# Reshaping a minibinder for a Thermoprotei VapC toxin

A phenylalanine juts from a helix of the target, a type II toxin-antitoxin system VapC family toxin from Thermoprotei, and the 84-residue minibinder followed here gathered side chains from both its strands and its helix around that ring. Every structure described, and every gain, loss or tie, was computed rather than measured.

Target sequence: MRRSSRMKVFVDANLLIYLNVPMPEEQARLVESFWGDLLREYDLFTNLLVLEEVVYVSRRKYGVQREETLEFIDRAILPHVELLPMGAELYPLFKL

Starting binder: EEEDLDFQLAVYNEETDTYKQIVLRYTPEGELEFTVGASVPAADGALLDEDGDALALLPFEVDEEEVTSVPAEDAASYLPLLAE

Computed backbone of the complex, before any changes:
Amino acid sequence: MRRSSRMKVFVDANLLIYLNVPMPEEQARLVESFWGDLLREYDLFTNLLVLEEVVYVSRRKYGVQREETLEFIDRAILPHVELLPMGAELYPLFKL
Amino acid sequence: EEEDLDFQLAVYNEETDTYKQIVLRYTPEGELEFTVGASVPAADGALLDEDGDALALLPFEVDEEEVTSVPAEDAASYLPLLAE
Repeated sequence: MRRSSRMKVFVDANLLIYLNVPMPEEQARLVESFWGDLLREYDLFTNLLVLEEVVYVSRRKYGVQREETLEFIDRAILPHVELLPMGAELYPLFKL
Repeated sequence: EEEDLDFQLAVYNEETDTYKQIVLRYTPEGELEFTVGASVPAADGALLDEDGDALALLPFEVDEEEVTSVPAEDAASYLPLLAE
């Protein structure tokens, strides 16, 4: 059975931030349901740049401390989402 | 945009080694709106357009060729159609 039989989806920081921070109940339910569907149907990917933004924005905008966000990432994200490698090909993104 | 929820996904196409960028946004009516962007070449963990220019992993320009809204509960199953 091919690992790639499921479509691969890269997720940005905003979705992960919404899962990590306090949200109005209706919005929280919608994003959590969508995330659950993604986990069941797709192979999910992200990278360390996205995760750094999750940490930064969660603290600055929503008041969630770094340690709490890292625990969320360890518990809820990394067991299910593959990190793409951070090679030299990403250096042009730092210059933007 | 503080009151709107928006986020983006990139759907990978193994046949072309590209990502299709998709922005998702809640409409005022409570549906999830899909705005489909261009296909961009995949690189080792980076998104690049056909000319090799980097696409930000955050805000990106969308061609706005197609805009589709679906109920939020159906949104995940709609992604394969957008990646074609």

That ring was the target's Phe34, met by the binder's Phe7, Leu9, Leu24, Ala75 and Ala76. Nearby, the binder's first strand paired with a target strand: binder Gln8, Ala10 and Tyr12 made backbone hydrogen bonds to target Asp12, Phe10 and Lys8, respectively. Each candidate below carried binder mutations made on the best design so far.

## Candidate 1: L58P+L79I

The L58P+L79I mutant was predicted to bind more avidly than the starting design. Binder position 79, in the helix, rested against target Tyr42 as either leucine or isoleucine, while loop position 58 had no lasting contact before or after. The binder shifted on the target. Proline may have stiffened the loop, but neither mutation was tested alone. Both were carried forward.

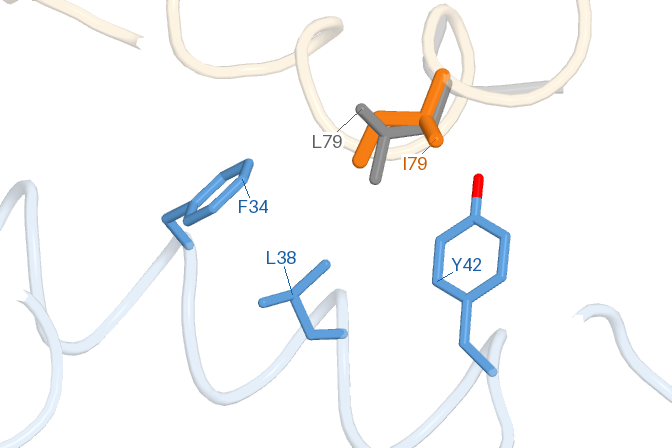
L79I beside target Phe34, Leu38 and Tyr42, with the old side chain gray, the new one orange and target residues blue. In every panel, a dashed line is a polar contact in that particular model; the discussion ignores those that don't recur across predictions.

## Candidate 2: L9V+E14W

In a word, the prediction for L9V+E14W was worse, and by a wide margin. Binder Leu9 had reached target Val9, Val11 and Phe34, whereas the shorter valine kept only Val9. Binder Trp14 leaned on target Lys8, which the glutamate had merely grazed. Elsewhere, binder Val11 lost target Val9, and binder Leu32 lost target Phe34. Thinner hydrophobic packing was a plausible cause, and the pair was dropped.

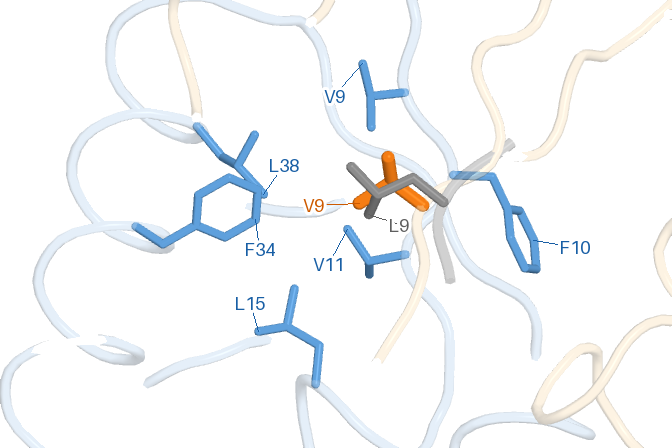
L9V with target Val9, Phe10, Val11, Leu15, Phe34 and Leu38.

## Candidate 3: Q8N+G52L+A75Y

Predicted affinity for Q8N+G52L+A75Y was severely compromised, and the binder could not be placed reliably. Binder Gln8 had hydrogen-bonded to target Asp12, Gly52 had lacked a regular partner, and Ala75 had sat against target Phe34. A tyrosine might have crowded that ring, though the other mutations could also have contributed. None was kept.

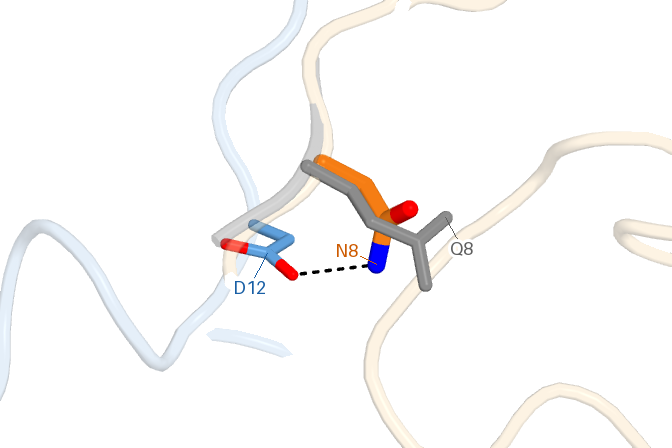
Q8N next to target Asp12.

## Candidate 4: S77A

Given S77A, binding was expected to be essentially unaltered. Binder Ser77 only brushed target Glu41 and Tyr42, and alanine still brushed Tyr42, so the hydroxyl appeared to contribute little. Serine stayed.

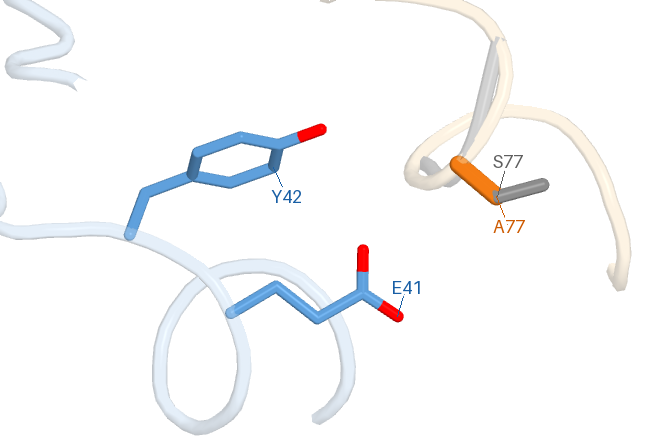
S77A near target Glu41 and Tyr42.

## Candidate 5: L5F+E15M

L5F+E15M roughly retained the predicted affinity of the best design so far. On the binder's first strand, Phe5 kept leucine's contacts with target Tyr18, Met23 and Gln27 and added Val31. Loop position 15 remained unengaged, and binder Ala54 lost target Leu49. The larger hydrophobic side chain brought no evident net benefit, and the pair was set aside.

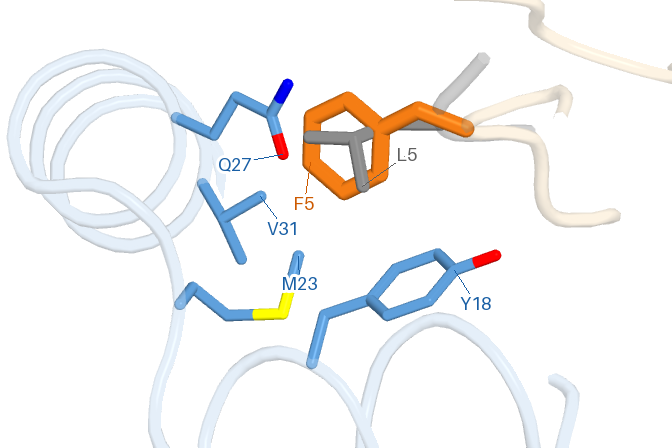
L5F among target Tyr18, Met23, Gln27 and Val31.

## Candidate 6: A10T+E73M

The A10T+E73M mutant was predicted to bind less avidly than the best design so far. Binder Thr10 preserved the backbone bond to target Phe10, while Met73 in the helix exchanged a glancing contact with target Asp37 for packing against Leu30. The binder moved: its Glu3 gained a backbone hydrogen bond to target Gln27, but its Ala54 and Ala76 lost target Leu49 and Asp37, respectively. The new seating may have fitted less well. Neither mutation was kept.

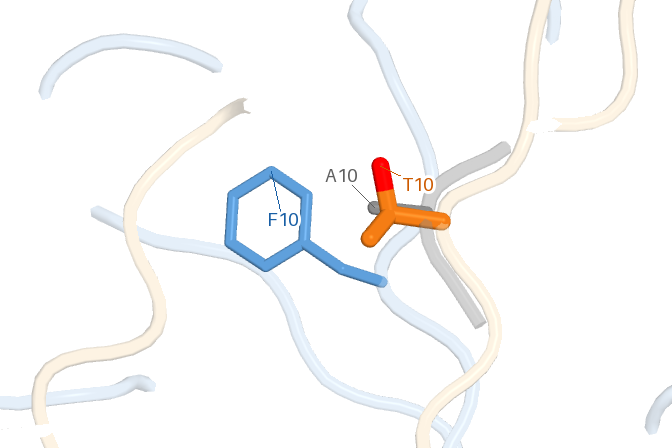
A10T opposite target Phe10.

## Candidate 7: F7A+A10G+Y12F

The computed verdict on F7A+A10G+Y12F was much worse, with no trustworthy arrangement of the complex. Binder Phe7 had nestled among target Asn14, Leu15, Tyr18 and Phe34, a space alanine could hardly fill. Glycine at 10 may also have loosened the strand facing target Phe10, and position 12, beside target Lys8, lost its hydroxyl. All three were discarded.

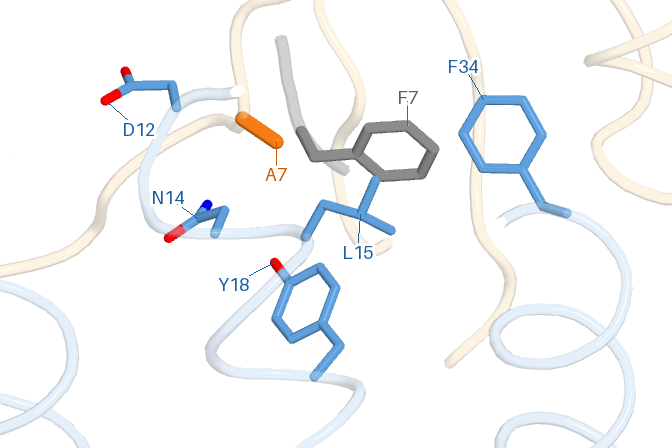
F7A with target Asp12, Asn14, Leu15, Tyr18 and Phe34.

## Candidate 8: F7Y+A75W

Modelled affinity for F7Y+A75W was badly compromised, and no dependable binding position emerged. Both mutations enlarged binder residues that had touched target Phe34, adding a hydroxyl on the strand and an indole on the helix. Crowding was a reasonable inference, but it could not be assigned to either one. The pair was dropped.

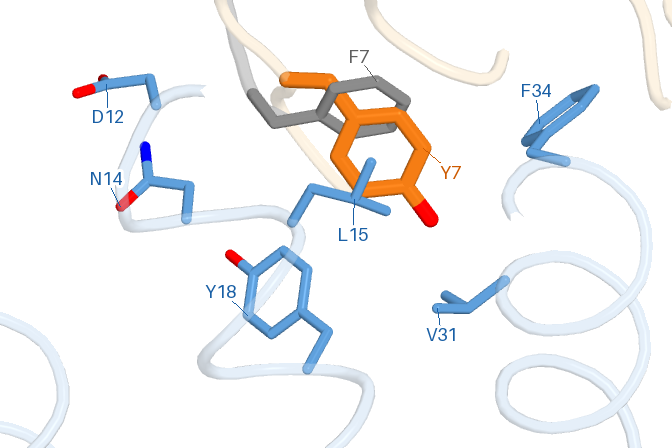
F7Y with target Asp12, Asn14, Leu15, Tyr18, Val31 and Phe34.

## Candidate 9: L5K

With L5K, expected binding was about the same. Binder Lys5 still lay against target Tyr18 and Met23, presumably using the hydrocarbon part of its chain, but lost Gln27. The binder shifted, and its Ala54 left target Leu49. Position 5 thus seemed to tolerate even a charge, though leucine remained.

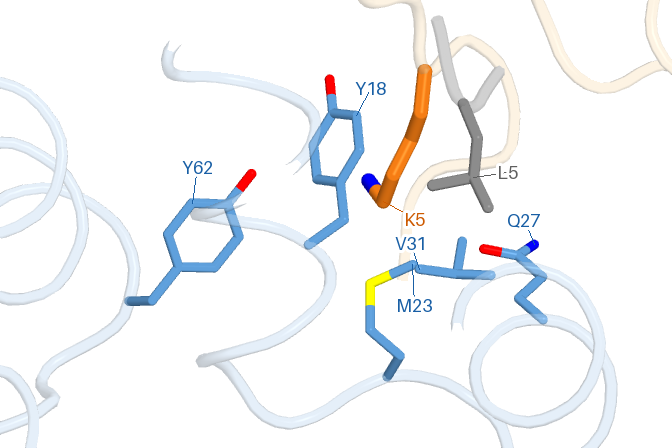
L5K with target Tyr18, Met23, Gln27, Val31 and Tyr62.

## Candidate 10: L5M+L48F

For L5M+L48F, predicted affinity stayed near that of the best design so far. Binder Met5 added target Val31 to leucine's contacts, as phenylalanine had. In a binder loop, Leu48 had skimmed target Glu89, and Phe48 found no stable partner. Reaching Val31 from position 5 again showed no advantage, and neither mutation was adopted.

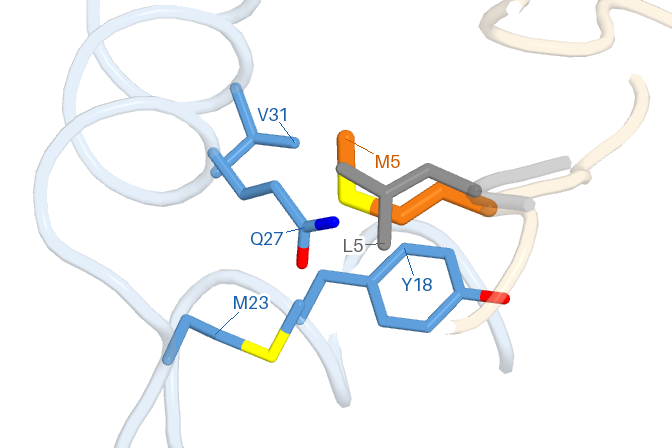
L5M among target Tyr18, Met23, Gln27 and Val31.

## Candidate 11: F7V+L48R+A76W

The F7V+L48R+A76W mutant was predicted to bind far less avidly, and its placement was too uncertain to read contacts from. It removed the binder's Phe7 ring, charged a peripheral loop position, and put tryptophan where Ala76 had met target Phe34 and Asp37. Either the missing ring or the added bulk could have accounted for the loss. Nothing was carried forward.

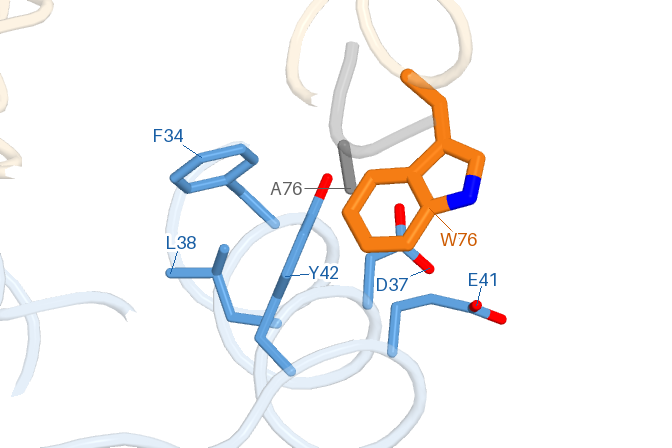
A76W with target Phe34, Asp37, Leu38, Glu41 and Tyr42.

## Candidate 12: G52M+A75Y

Put briefly, the forecast for G52M+A75Y was far worse. Binder position 52 still had no regular partner. Tyr75 did contact target Phe34, but the binder shifted, and its Ala54, Leu57 and Ala76 lost target Leu49, Phe10 and Phe34, respectively. The larger residue may have levered the binder out of place, although losing a flexible loop glycine could also have mattered. Both were rejected.

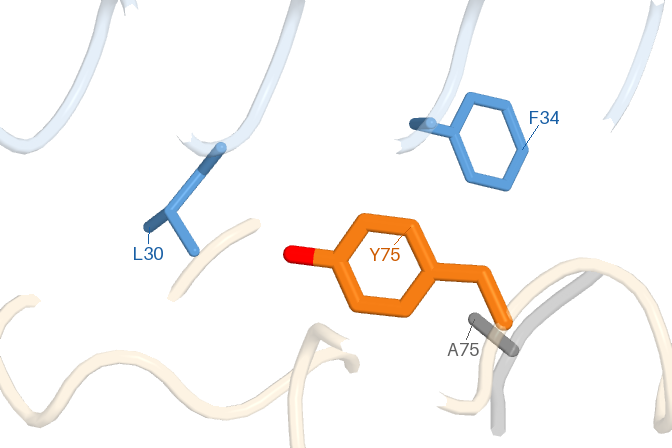
A75Y beside target Leu30 and Phe34.

## Candidate 13: A76I

Computed affinity for A76I was effectively unaltered. Binder Ile76 kept alanine's contacts with target Phe34 and Asp37 and its backbone bond to Tyr42, and added packing against Leu38, Glu41 and Tyr42. Binder Leu9 also reached target Leu38. There was evidently room here, but the extra contacts did not explain the tie. Alanine stayed.

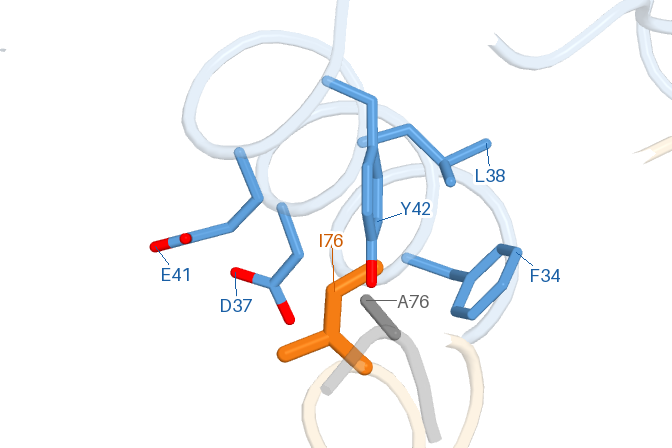
A76I with target Phe34, Asp37, Leu38, Glu41 and Tyr42.

## Candidate 14: L32M

Given L32M, binding was expected to improve. On the binder's third strand, Leu32 had touched target Phe34, yet Met32 held no persistent contact in this candidate. Binder Val11 meanwhile switched from target Val9 to Met7. These changes offered no clear explanation for the gain. L32M joined the best design so far.

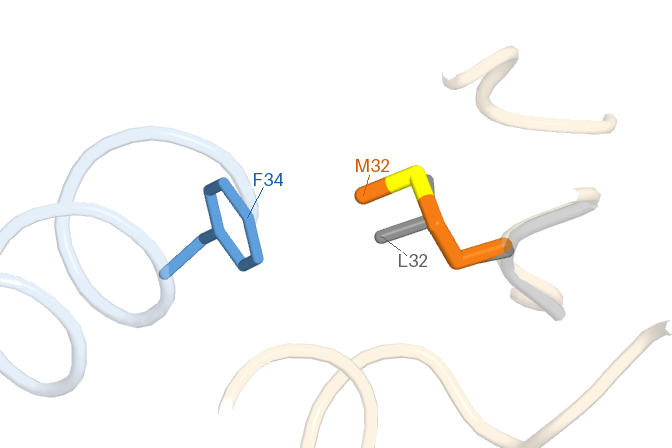
L32M near target Phe34.

## Candidate 15: Y26L+A46P+P80R

Y26L+A46P+P80R raised predicted affinity over the best design so far. On the binder's second strand, Leu26 gave up tyrosine's hydrogen bond to target Glu26 but covered Val31 as well as Leu30, a natural match for an aliphatic side chain. Binder Pro46, in a loop, grazed target Asn47.

In the binder's helix, Arg80 kept proline's contact with target Met7 and replaced packing against Tyr42 with a backbone hydrogen bond. Binder Glu2 gained target Pro24, while binder Val11 lost Met7. Any of the three mutations could have helped, and all were carried forward.

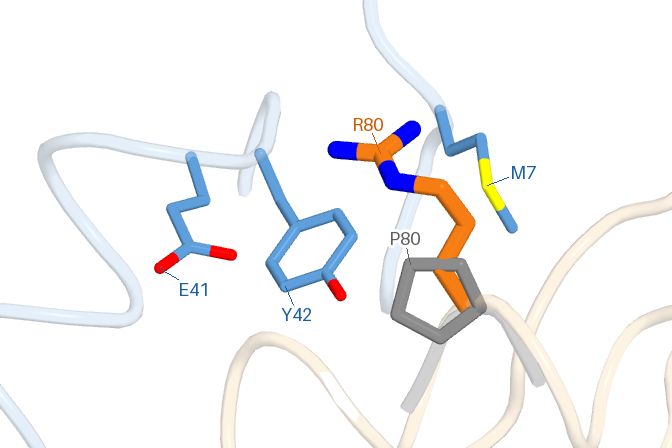
P80R with target Met7, Glu41 and Tyr42.

## Candidate 16: P28L+L57R

The P28L+L57R mutant was predicted to bind more avidly than the best design so far. Both mutations lay in binder loops. Leu28 settled against target Gln27, which proline had scarcely reached, while Arg57 gave up leucine's contact with target Phe10. The new packing may have outweighed that loss, though the effects were not separated. Both were kept.

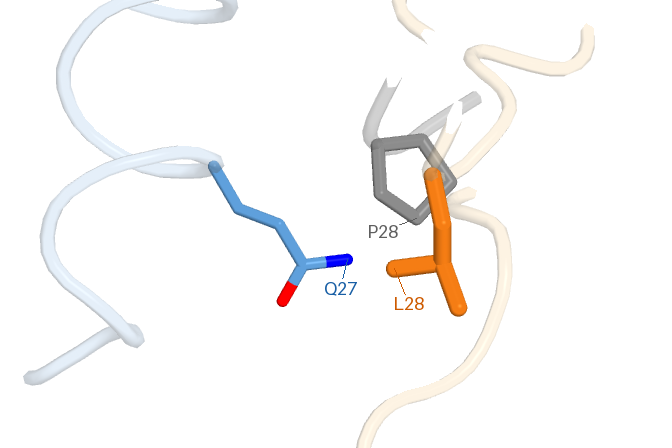
P28L beside target Gln27.

## Candidate 17: F7R+A75M

In short, F7R+A75M was predicted to be much worse, and no credible complex formed in the model. Arginine put a charge where binder Phe7 had met the largely nonpolar Leu15, Tyr18 and Phe34 of the target, while methionine lengthened binder position 75 beside Phe34. Either could have disrupted packing, and both were dropped.

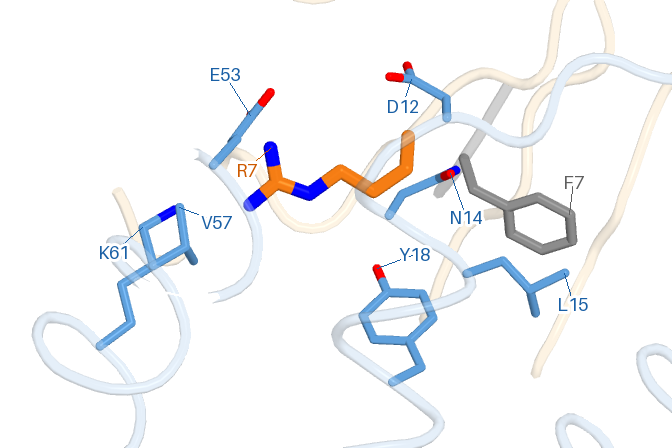
F7R with target Asp12, Asn14, Leu15, Tyr18, Glu53, Val57 and Lys61.

## Candidate 18: F7Y+A54G+A83S

Predicted affinity for F7Y+A54G+A83S was compromised. Binder Tyr7 retained phenylalanine's partners. Loop position 54 traded a faint contact with target Leu93 for faint ones with Asp12, Ala13 and Asn14, and Ser83 in the helix only skimmed target Met7, where alanine had packed. A poorly accommodated hydroxyl, a looser loop or weaker packing might each have cost something. None was adopted.

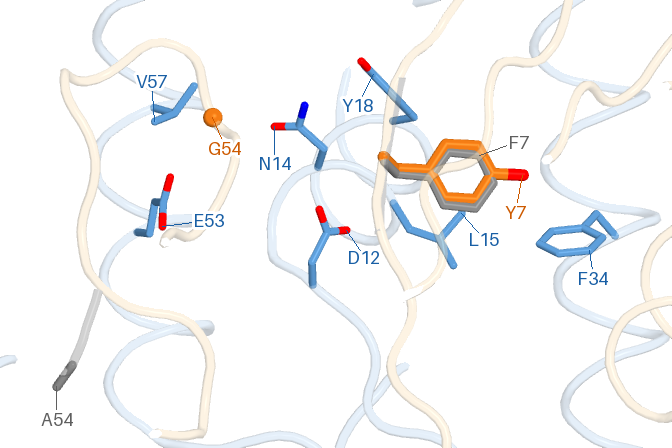
F7Y and A54G with target Asp12, Asn14, Leu15, Tyr18, Phe34, Glu53 and Val57.

## Candidate 19: A72V

With A72V, binding was expected to remain much as it was. In the binder's helix, Ala72 had lightly touched target Leu30, and valine added similarly slight contacts with Phe34 and Asp37. Binder Ala76 lost target Phe34, perhaps offsetting any benefit. Alanine remained.

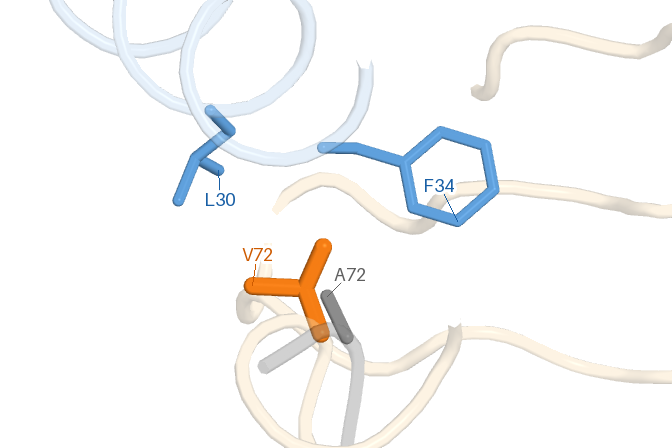
A72V near target Leu30 and Phe34.

## What this target wants from a binder

Candidate 16 was the best overall, carrying Y26L+P28L+L32M+A46P+L57R+L58P+L79I+P80R, and was predicted to bind far better than the start.

Final binder: EEEDLDFQLAVYNEETDTYKQIVLRLTLEGEMEFTVGASVPAADGPLLDEDGDALARPPFEVDEEEVTSVPAEDAASYIRLLAE

Its interface was modelled with confidence. In that final model, binder Met32 and Ile79 both touched target Phe34, binder Pro46 and Leu47 covered target Phe10, and binder Arg80 formed a salt bridge with target Glu41.

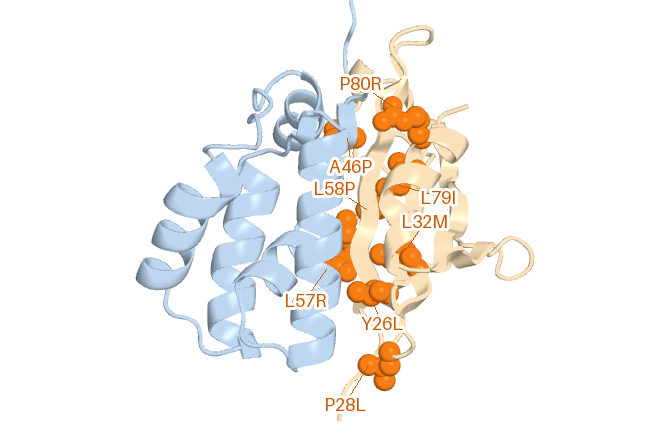
The final complex, with the target pale blue, the binder pale orange and side chains that differ from the start as orange spheres.

The predictions favored a binder that paired with the target's strand through the backbone of positions 8, 10 and 12 and enclosed target Phe34 in closely fitting nonpolar side chains. On the binder, that meant phenylalanine at 7, leucine at 9 and 24, and a small alanine at 75. Every candidate that replaced Phe7, shortened Leu9, altered Gln8 or Ala10, or enlarged Ala75 fared worse, so these looked like changes to avoid, although each came with other mutations.

Around that core, the predictions favored methionine at 32, the only gain traced to a single mutation. In combinations, they also favored leucines at 26 and 28 along the target's helix, isoleucine at 79 against target Tyr42, and arginine at 80 near target Glu41. Binder position 5 accepted varied long or bulky side chains, and 72, 76 and 77 tolerated the aliphatic replacements tried, but extra contacts at these tolerant sites did not bring stronger predicted binding.